Designing a helical minibinder for a methyl-CpG-binding domain protein

A binder at this site must cover a small hydrophobic patch on helices bordered by polar, positively charged loops. Burying the patch pays only if the nearby charges and backbone groups find partners in place of water. The target is methyl-CpG-binding domain-containing protein 4-like from Ipomoea, possibly a single domain of it.

Target sequence: MVNDPPQTPTKTAKRGPNSVDVWAVQCGQCYKWRTVETPEEYEEIRRNFTQDPFVCAKKPNQTCEDPADITYDASRTWVIDKPDLPKTPDGFTKVLTMRKDYSKMDIHYTTPTRKRLRSSIQVASFLKENPEFSNLSVADFSFKTPKVMEDTIPASAAAASSKKGPGSISGAK

Starting binder, 79 residues: QSRPAEMFQFLGEQMMKLKNGEIDEEILIALQNSFEELLQDKEYYTEGQQVIAEAMYKMLTEESRKIVEEQRRRNGESQ

All structures are computed, and the effect of each mutation is judged from the predicted interface rather than measured.

The starting design is the first baseline. Its first helix places Phe10 against target Ile121, while its second runs from target Val138 to target Lys104 and Arg99.

Trial 1. L11Y/D24E/L31E changes three binder residues that have no steady contact with the target. The variant comes out behind in the prediction and has no reliable docking position. The contacts offer no explanation, although replacing two helical leucines might disturb the binder's own packing.

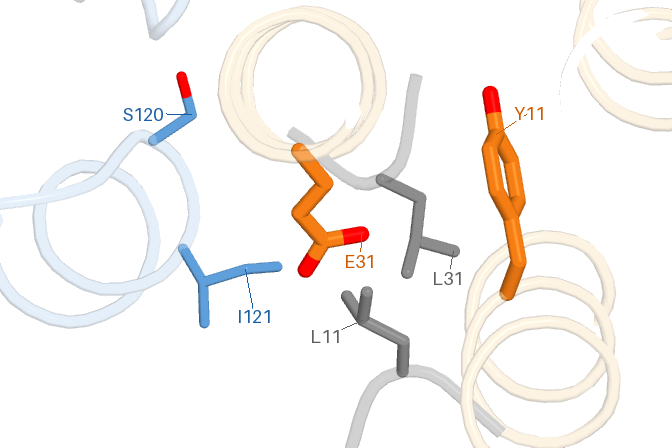
L31E and L11Y overlaid on the baseline pose near target Ser120 and Ile121, with old side chains gray, new ones orange and target residues blue. Throughout, dashed lines are the polar contacts of just the one model drawn; the description keeps to bonds found in a majority of the models.

Trial 2. N33T/E36D/D41A replaces Asn33, which grazes target Ser120 and Val138, Glu36, which grazes target Lys144, and Asp41, which forms a salt bridge with target Lys104. Computed binding goes down, and placement becomes uncertain. Losing the bridge and shortening two polar side chains may both contribute.

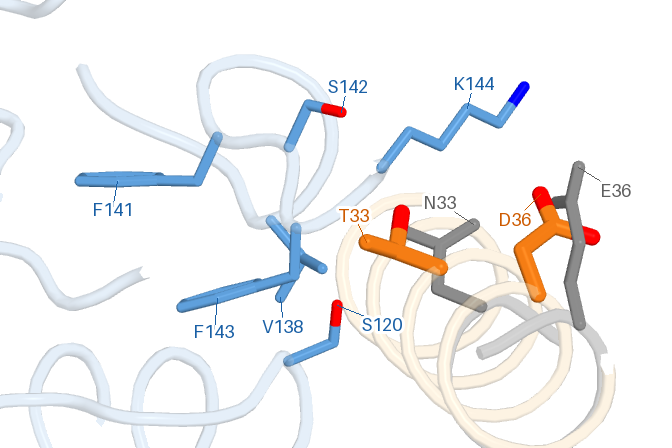
N33T and E36D overlaid on the baseline pose near target Ser120, Val138 and Lys144.

Trial 3. In E26I/E36W/Q40Y, the outgoing Glu26 lies against target Ser137 and hydrogen-bonds to the Val138 backbone, while Glu36 and Gln40 brush the target's Phe143–Thr145 loop. The calculation disfavors the variant and cannot dock it convincingly. Bulky rings may suit this loop poorly, and isoleucine has no polar group to replace that of Glu26.

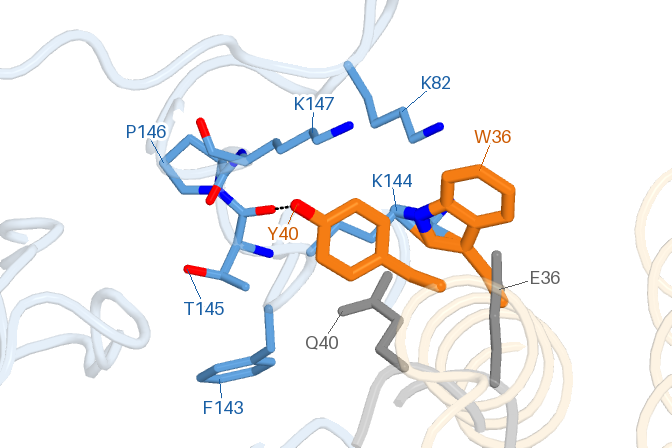
Q40Y and E36W beside target Phe143, Lys144 and Thr145.

Trial 4. E26Y/S34V/D41Y alters Glu26 at target Val138, Ser34 at target Ile121 and Asp41 at target Lys104. The modelled interaction gets weaker, with no dependable pose. Removing two acids that have polar partners plausibly outweighs any added hydrophobic surface.

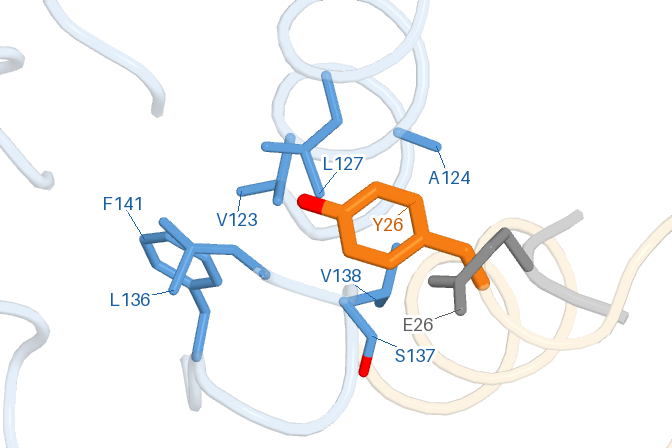
E26Y overlaid on the baseline pose near target Ser137 and Val138.

Trial 5. E26L/E37F/D41Q replaces the same two acids and also Glu37, which hydrogen-bonds to target Ser120 and rests against Phe143. The set is predicted to diminish binding, and the arrangement is unresolved. Phenylalanine cannot keep that hydrogen bond, but any of the three mutations could be responsible.

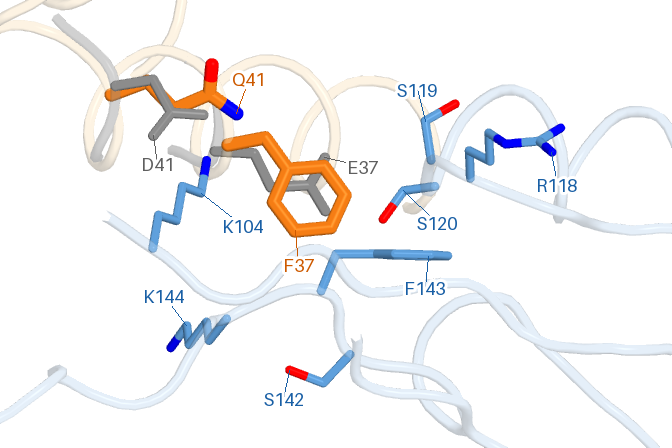
E37F and D41Q overlaid on the baseline pose near target Lys104, Ser120 and Phe143.

Trial 6. E37I/Q40W/D41Y changes the binder residues facing target Ser120, the Phe143–Thr145 loop and Lys104, respectively. This variant falls behind in the prediction and finds no settled position. The polar surface here probably needs more than large hydrophobic side chains can offer.

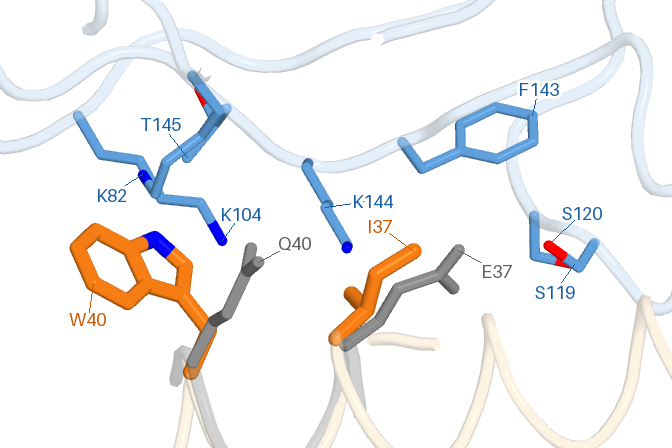
Q40W and E37I overlaid on the baseline pose near target Ser120, Phe143 and Thr145.

Trial 7. Q1S/D41R changes the binder's non-contacting first residue and reverses the charge that pairs with target Lys104. Computed binding drops, leaving the docking in doubt. The likely cost is a salt bridge lost with nothing to compensate.

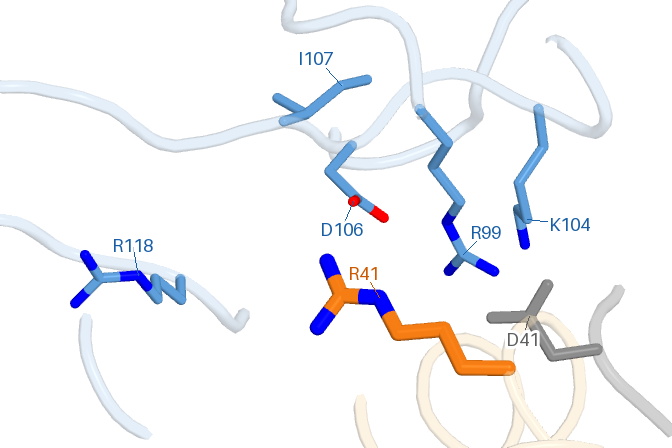
D41R near target Arg99, Lys104 and Arg118.

Trial 8. A30L/D41R/Y57L enlarges Ala30, which touches target Val138, reverses the charge facing Lys104, and replaces the non-contacting Tyr57 on the third helix. The variant comes out far ahead in the prediction and becomes the baseline. Leu30 nestles against target Ser120, Ile121 and Ala124, Arg41 only skims Lys104 and Arg118, and Leu57 makes no steady contact. Binder Gln40 gains contacts with target Lys104 and Thr145, while binder Glu26 and Ile29 leave Val138. Since D41R brought no gain in trial 7, better filling of the hydrophobic patch by Leu30 is the likeliest cause, though it is not isolated.

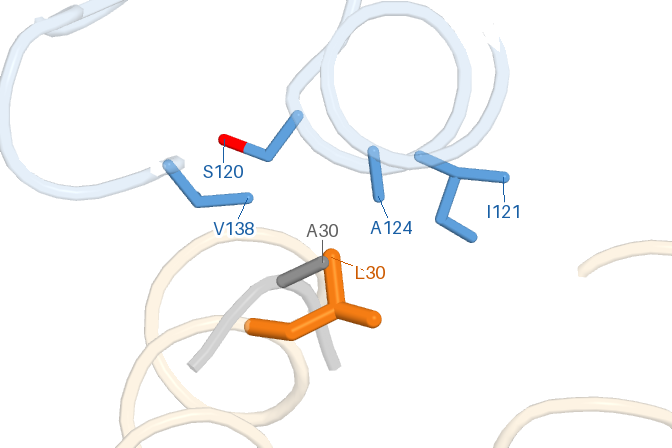
A30L among target Ser120, Ile121, Ala124 and Val138.

Trial 9. R3Y/Y44F changes two residues without steady contacts in this baseline, although Tyr44 originally hydrogen-bonded to target Arg99. The modelled interaction gets much stronger, and both mutations are carried forward. Tyr3 lies against target Arg118, and Phe44 grazes Arg99. Binder Glu6 now hydrogen-bonds to target Ser119 and Gln122 and touches Ile121, which binder Met7 and Ser34 largely release. Swapping a like charge for a ring beside Arg118 may help seat the first helix, but the two mutations share the credit.

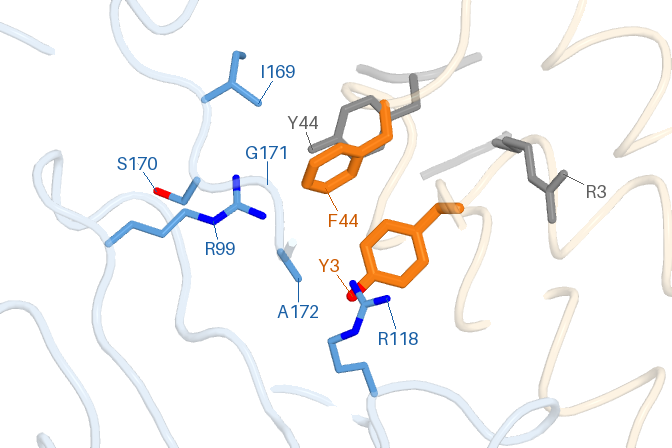
Y44F and R3Y with target Arg99 and Arg118.

Trial 10. L30I/Q40D/F44L alters Leu30 on the hydrophobic patch, Phe44 near target Arg99, and Gln40, which now hydrogen-bonds to the backbone of target Phe143 and Thr145. Computed binding falls sharply, and the binder shifts. Ile30 touches only Val138, Asp40 keeps only a backbone hydrogen bond with Lys104, and Leu44 has no steady partner. Binder Tyr3 and Glu6 also lose contacts. Side-chain shape and reach seem to matter even in conservative exchanges.

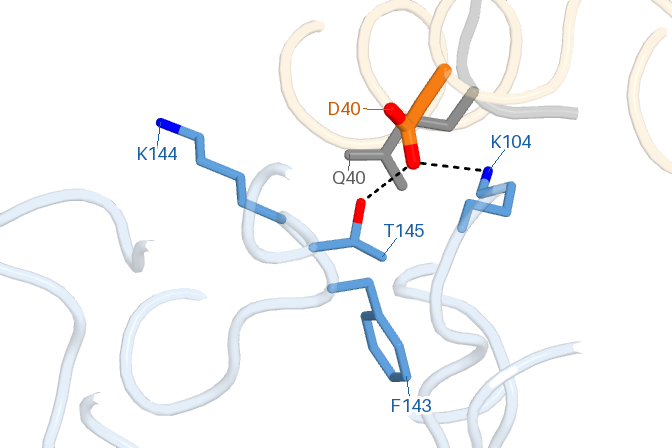
Q40D beside target Lys104, Phe143 and Thr145.

Trial 11. F10W/R41Y/E43H replaces Phe10 on target Ile121, Arg41, now hydrogen-bonded to the target's Arg118 backbone, and Glu43, which forms salt bridges with target Arg99 and Lys104. The calculation strongly disfavors the set and yields no trustworthy pose. Losing the bridges is a plausible cause, as is crowding by the larger rings.

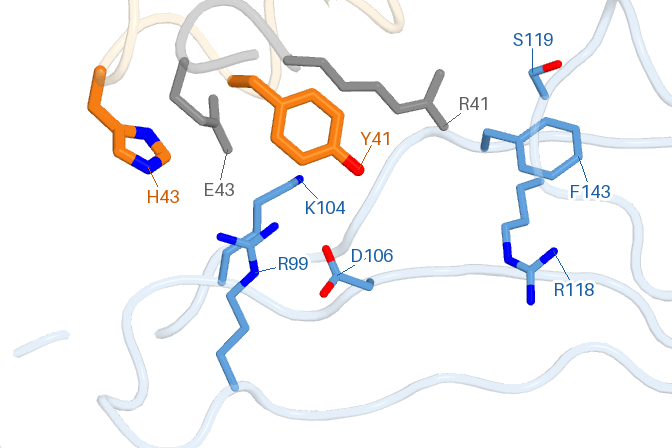
R41Y and E43H near target Arg99, Lys104 and Arg118.

Trial 12. Y3I/Q40E removes the ring against target Arg118 and turns the amide at the Phe143–Thr145 loop into an acid. The variant comes out far behind in the prediction. Ile3 makes no steady contact, and binder Glu6 loses its hold on target Ser119, Ile121 and Gln122. Glu40 bonds with target Lys104 and Thr145 but loses the hydrogen bonds to the loop backbone, perhaps because a carboxylate cannot donate one.

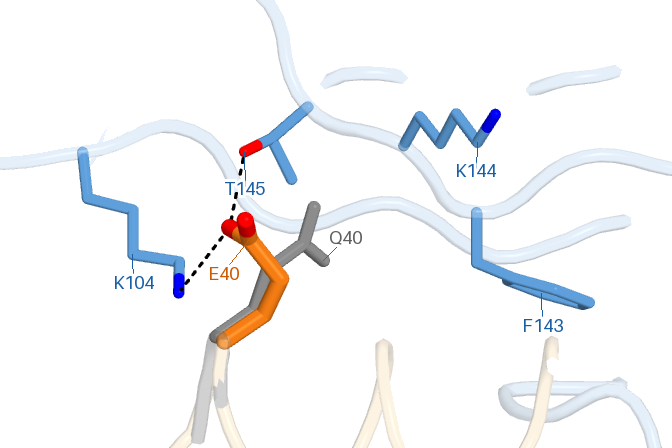
Q40E beside target Lys104, Phe143 and Thr145.

Trial 13. E6V/Q40T shortens Glu6, the partner of target Ser119 and Gln122, and Gln40, the partner of the Phe143–Thr145 loop. Predicted binding is greatly diminished, and no clear placement emerges. Valine has no side-chain hydrogen bonds to offer, and threonine probably cannot reach the loop.

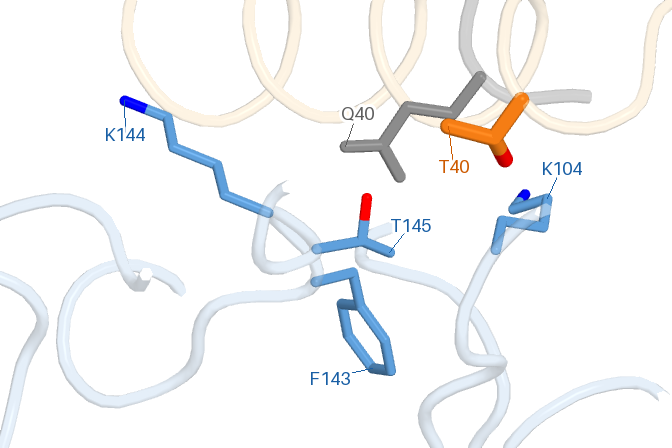
Q40T beside target Lys104, Phe143 and Thr145.

Trial 14. E36D/E43K changes Glu36, now in a salt bridge with target Lys144, and Glu43, paired with target Arg99 and Lys104. The modelled interaction becomes much weaker and its geometry uncertain. Lys43 would face two like charges, and Asp36 may be too short for its bridge.

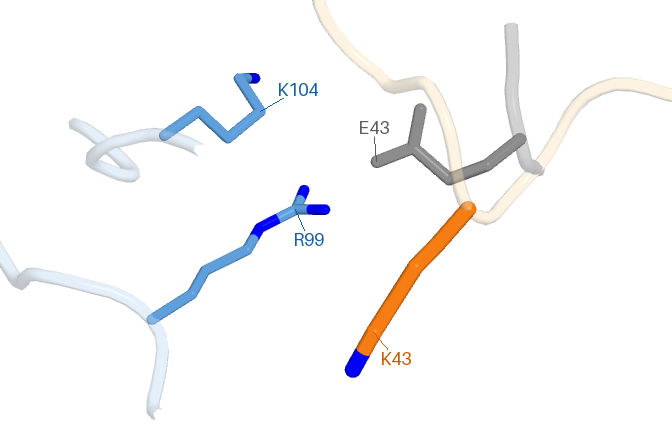
E43K near target Arg99 and Lys104.

Trial 15. F10L/R41D/F44G changes the residues that meet target Ile121, the Arg118 backbone and Arg99, respectively. Computed binding goes down steeply. Leu10 still touches Ile121 and Asp41 forms a salt bridge with Arg99, but Gly44 has no steady contact, and binder Tyr3 and Glu6 lose partners. The new bridge apparently cannot offset a loosened first helix, and glycine may destabilize the second.

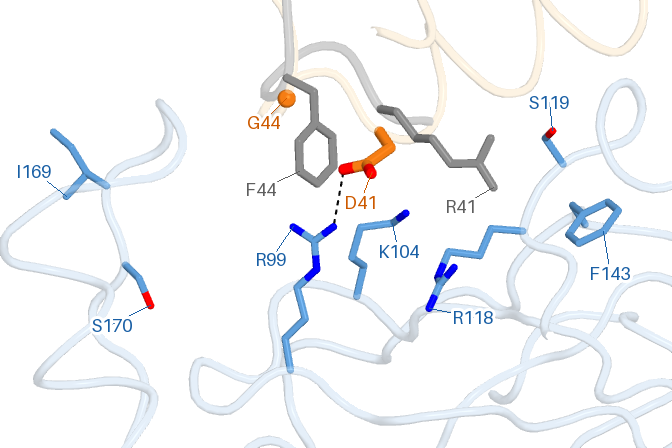
R41D and F44G near target Arg99, Lys104 and Arg118.

Trial 16. Y3P/F10L removes the first helix's rings against target Arg118 and Ile121. The pair is heavily disfavored by the calculation. Neither new residue makes steady contact, and binder Glu6 detaches from target Ser119, Ile121 and Gln122. The rings may together hold this helix in place.

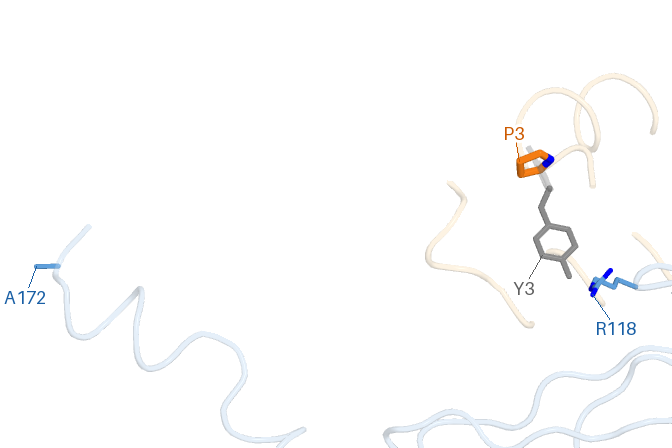
Y3P near target Arg118.

Trial 17. Y3E/S34N/E37R replaces Tyr3 on target Arg118, Ser34, which grazes Ile121, and Glu37, which hydrogen-bonds to both the side chain and backbone of target Ser120. The variant lands far behind in the prediction, without a credible pose. Arginine cannot accept hydrogen bonds as Glu37 does, a likely cost alongside the missing ring.

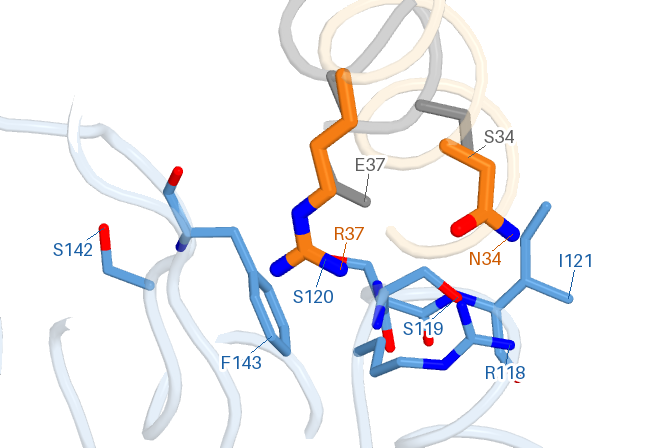
E37R and S34N overlaid on the baseline pose near target Ser120, Ile121 and Phe143.

Trial 18. Q9R/F44Y changes the non-contacting Gln9 and restores a hydroxyl to the ring grazing target Arg99. The mutations are predicted to diminish binding greatly. Neither new residue has a steady partner, yet binder Glu6 again loses its contacts, while binder Met7 and Ser34 return to target Ile121. This reverses part of trial 9 and hints that Phe44 matters indirectly, but Arg9 could equally be responsible. The contacts do not settle the cause.

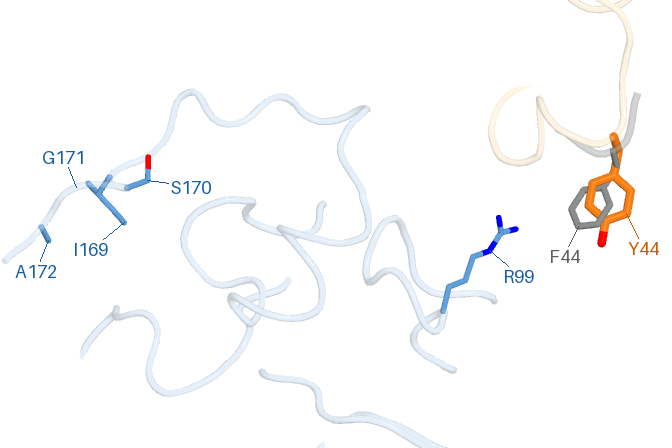
F44Y near target Arg99.

The best design is that of trial 9, carrying R3Y/A30L/D41R/Y44F/Y57L. It has a confidently modelled interface and far stronger predicted binding than the start.

Final sequence: QSYPAEMFQFLGEQMMKLKNGEIDEEILILLQNSFEELLQRKEFYTEGQQVIAEAMLKMLTEESRKIVEEQRRRNGESQ

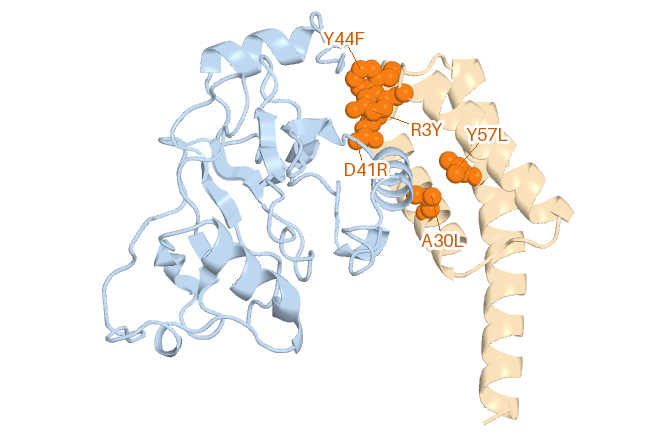
The final complex, with the target pale blue, the binder pale orange and the side chains that differ from the start as orange spheres.

The predictions favor a compact hydrophobic center, with binder Leu30 covering target Ile121, Ala124 and Val138, and binder Phe10 also resting on Ile121. On the first helix they favor an aromatic ring at position 3 against target Arg118 and a glutamate at position 6 for target Ser119 and Gln122. Along the second they favor polar side chains with enough reach: Asn33 and Glu37 for target Ser120, Gln40 for the Phe143–Thr145 backbone, Glu36 for Lys144, and Glu43 for Arg99 and Lys104. Binder Arg41, at the target's Arg118 backbone, and Phe44 belong to the favored combination, though their separate value is unclear.

Because every trial combines mutations, the warnings are provisional. The calculations argue against removing the first helix's rings, shortening the polar contacts, substituting bulky hydrophobic residues for those contacts, or placing positive charge at binder positions 37 and 43.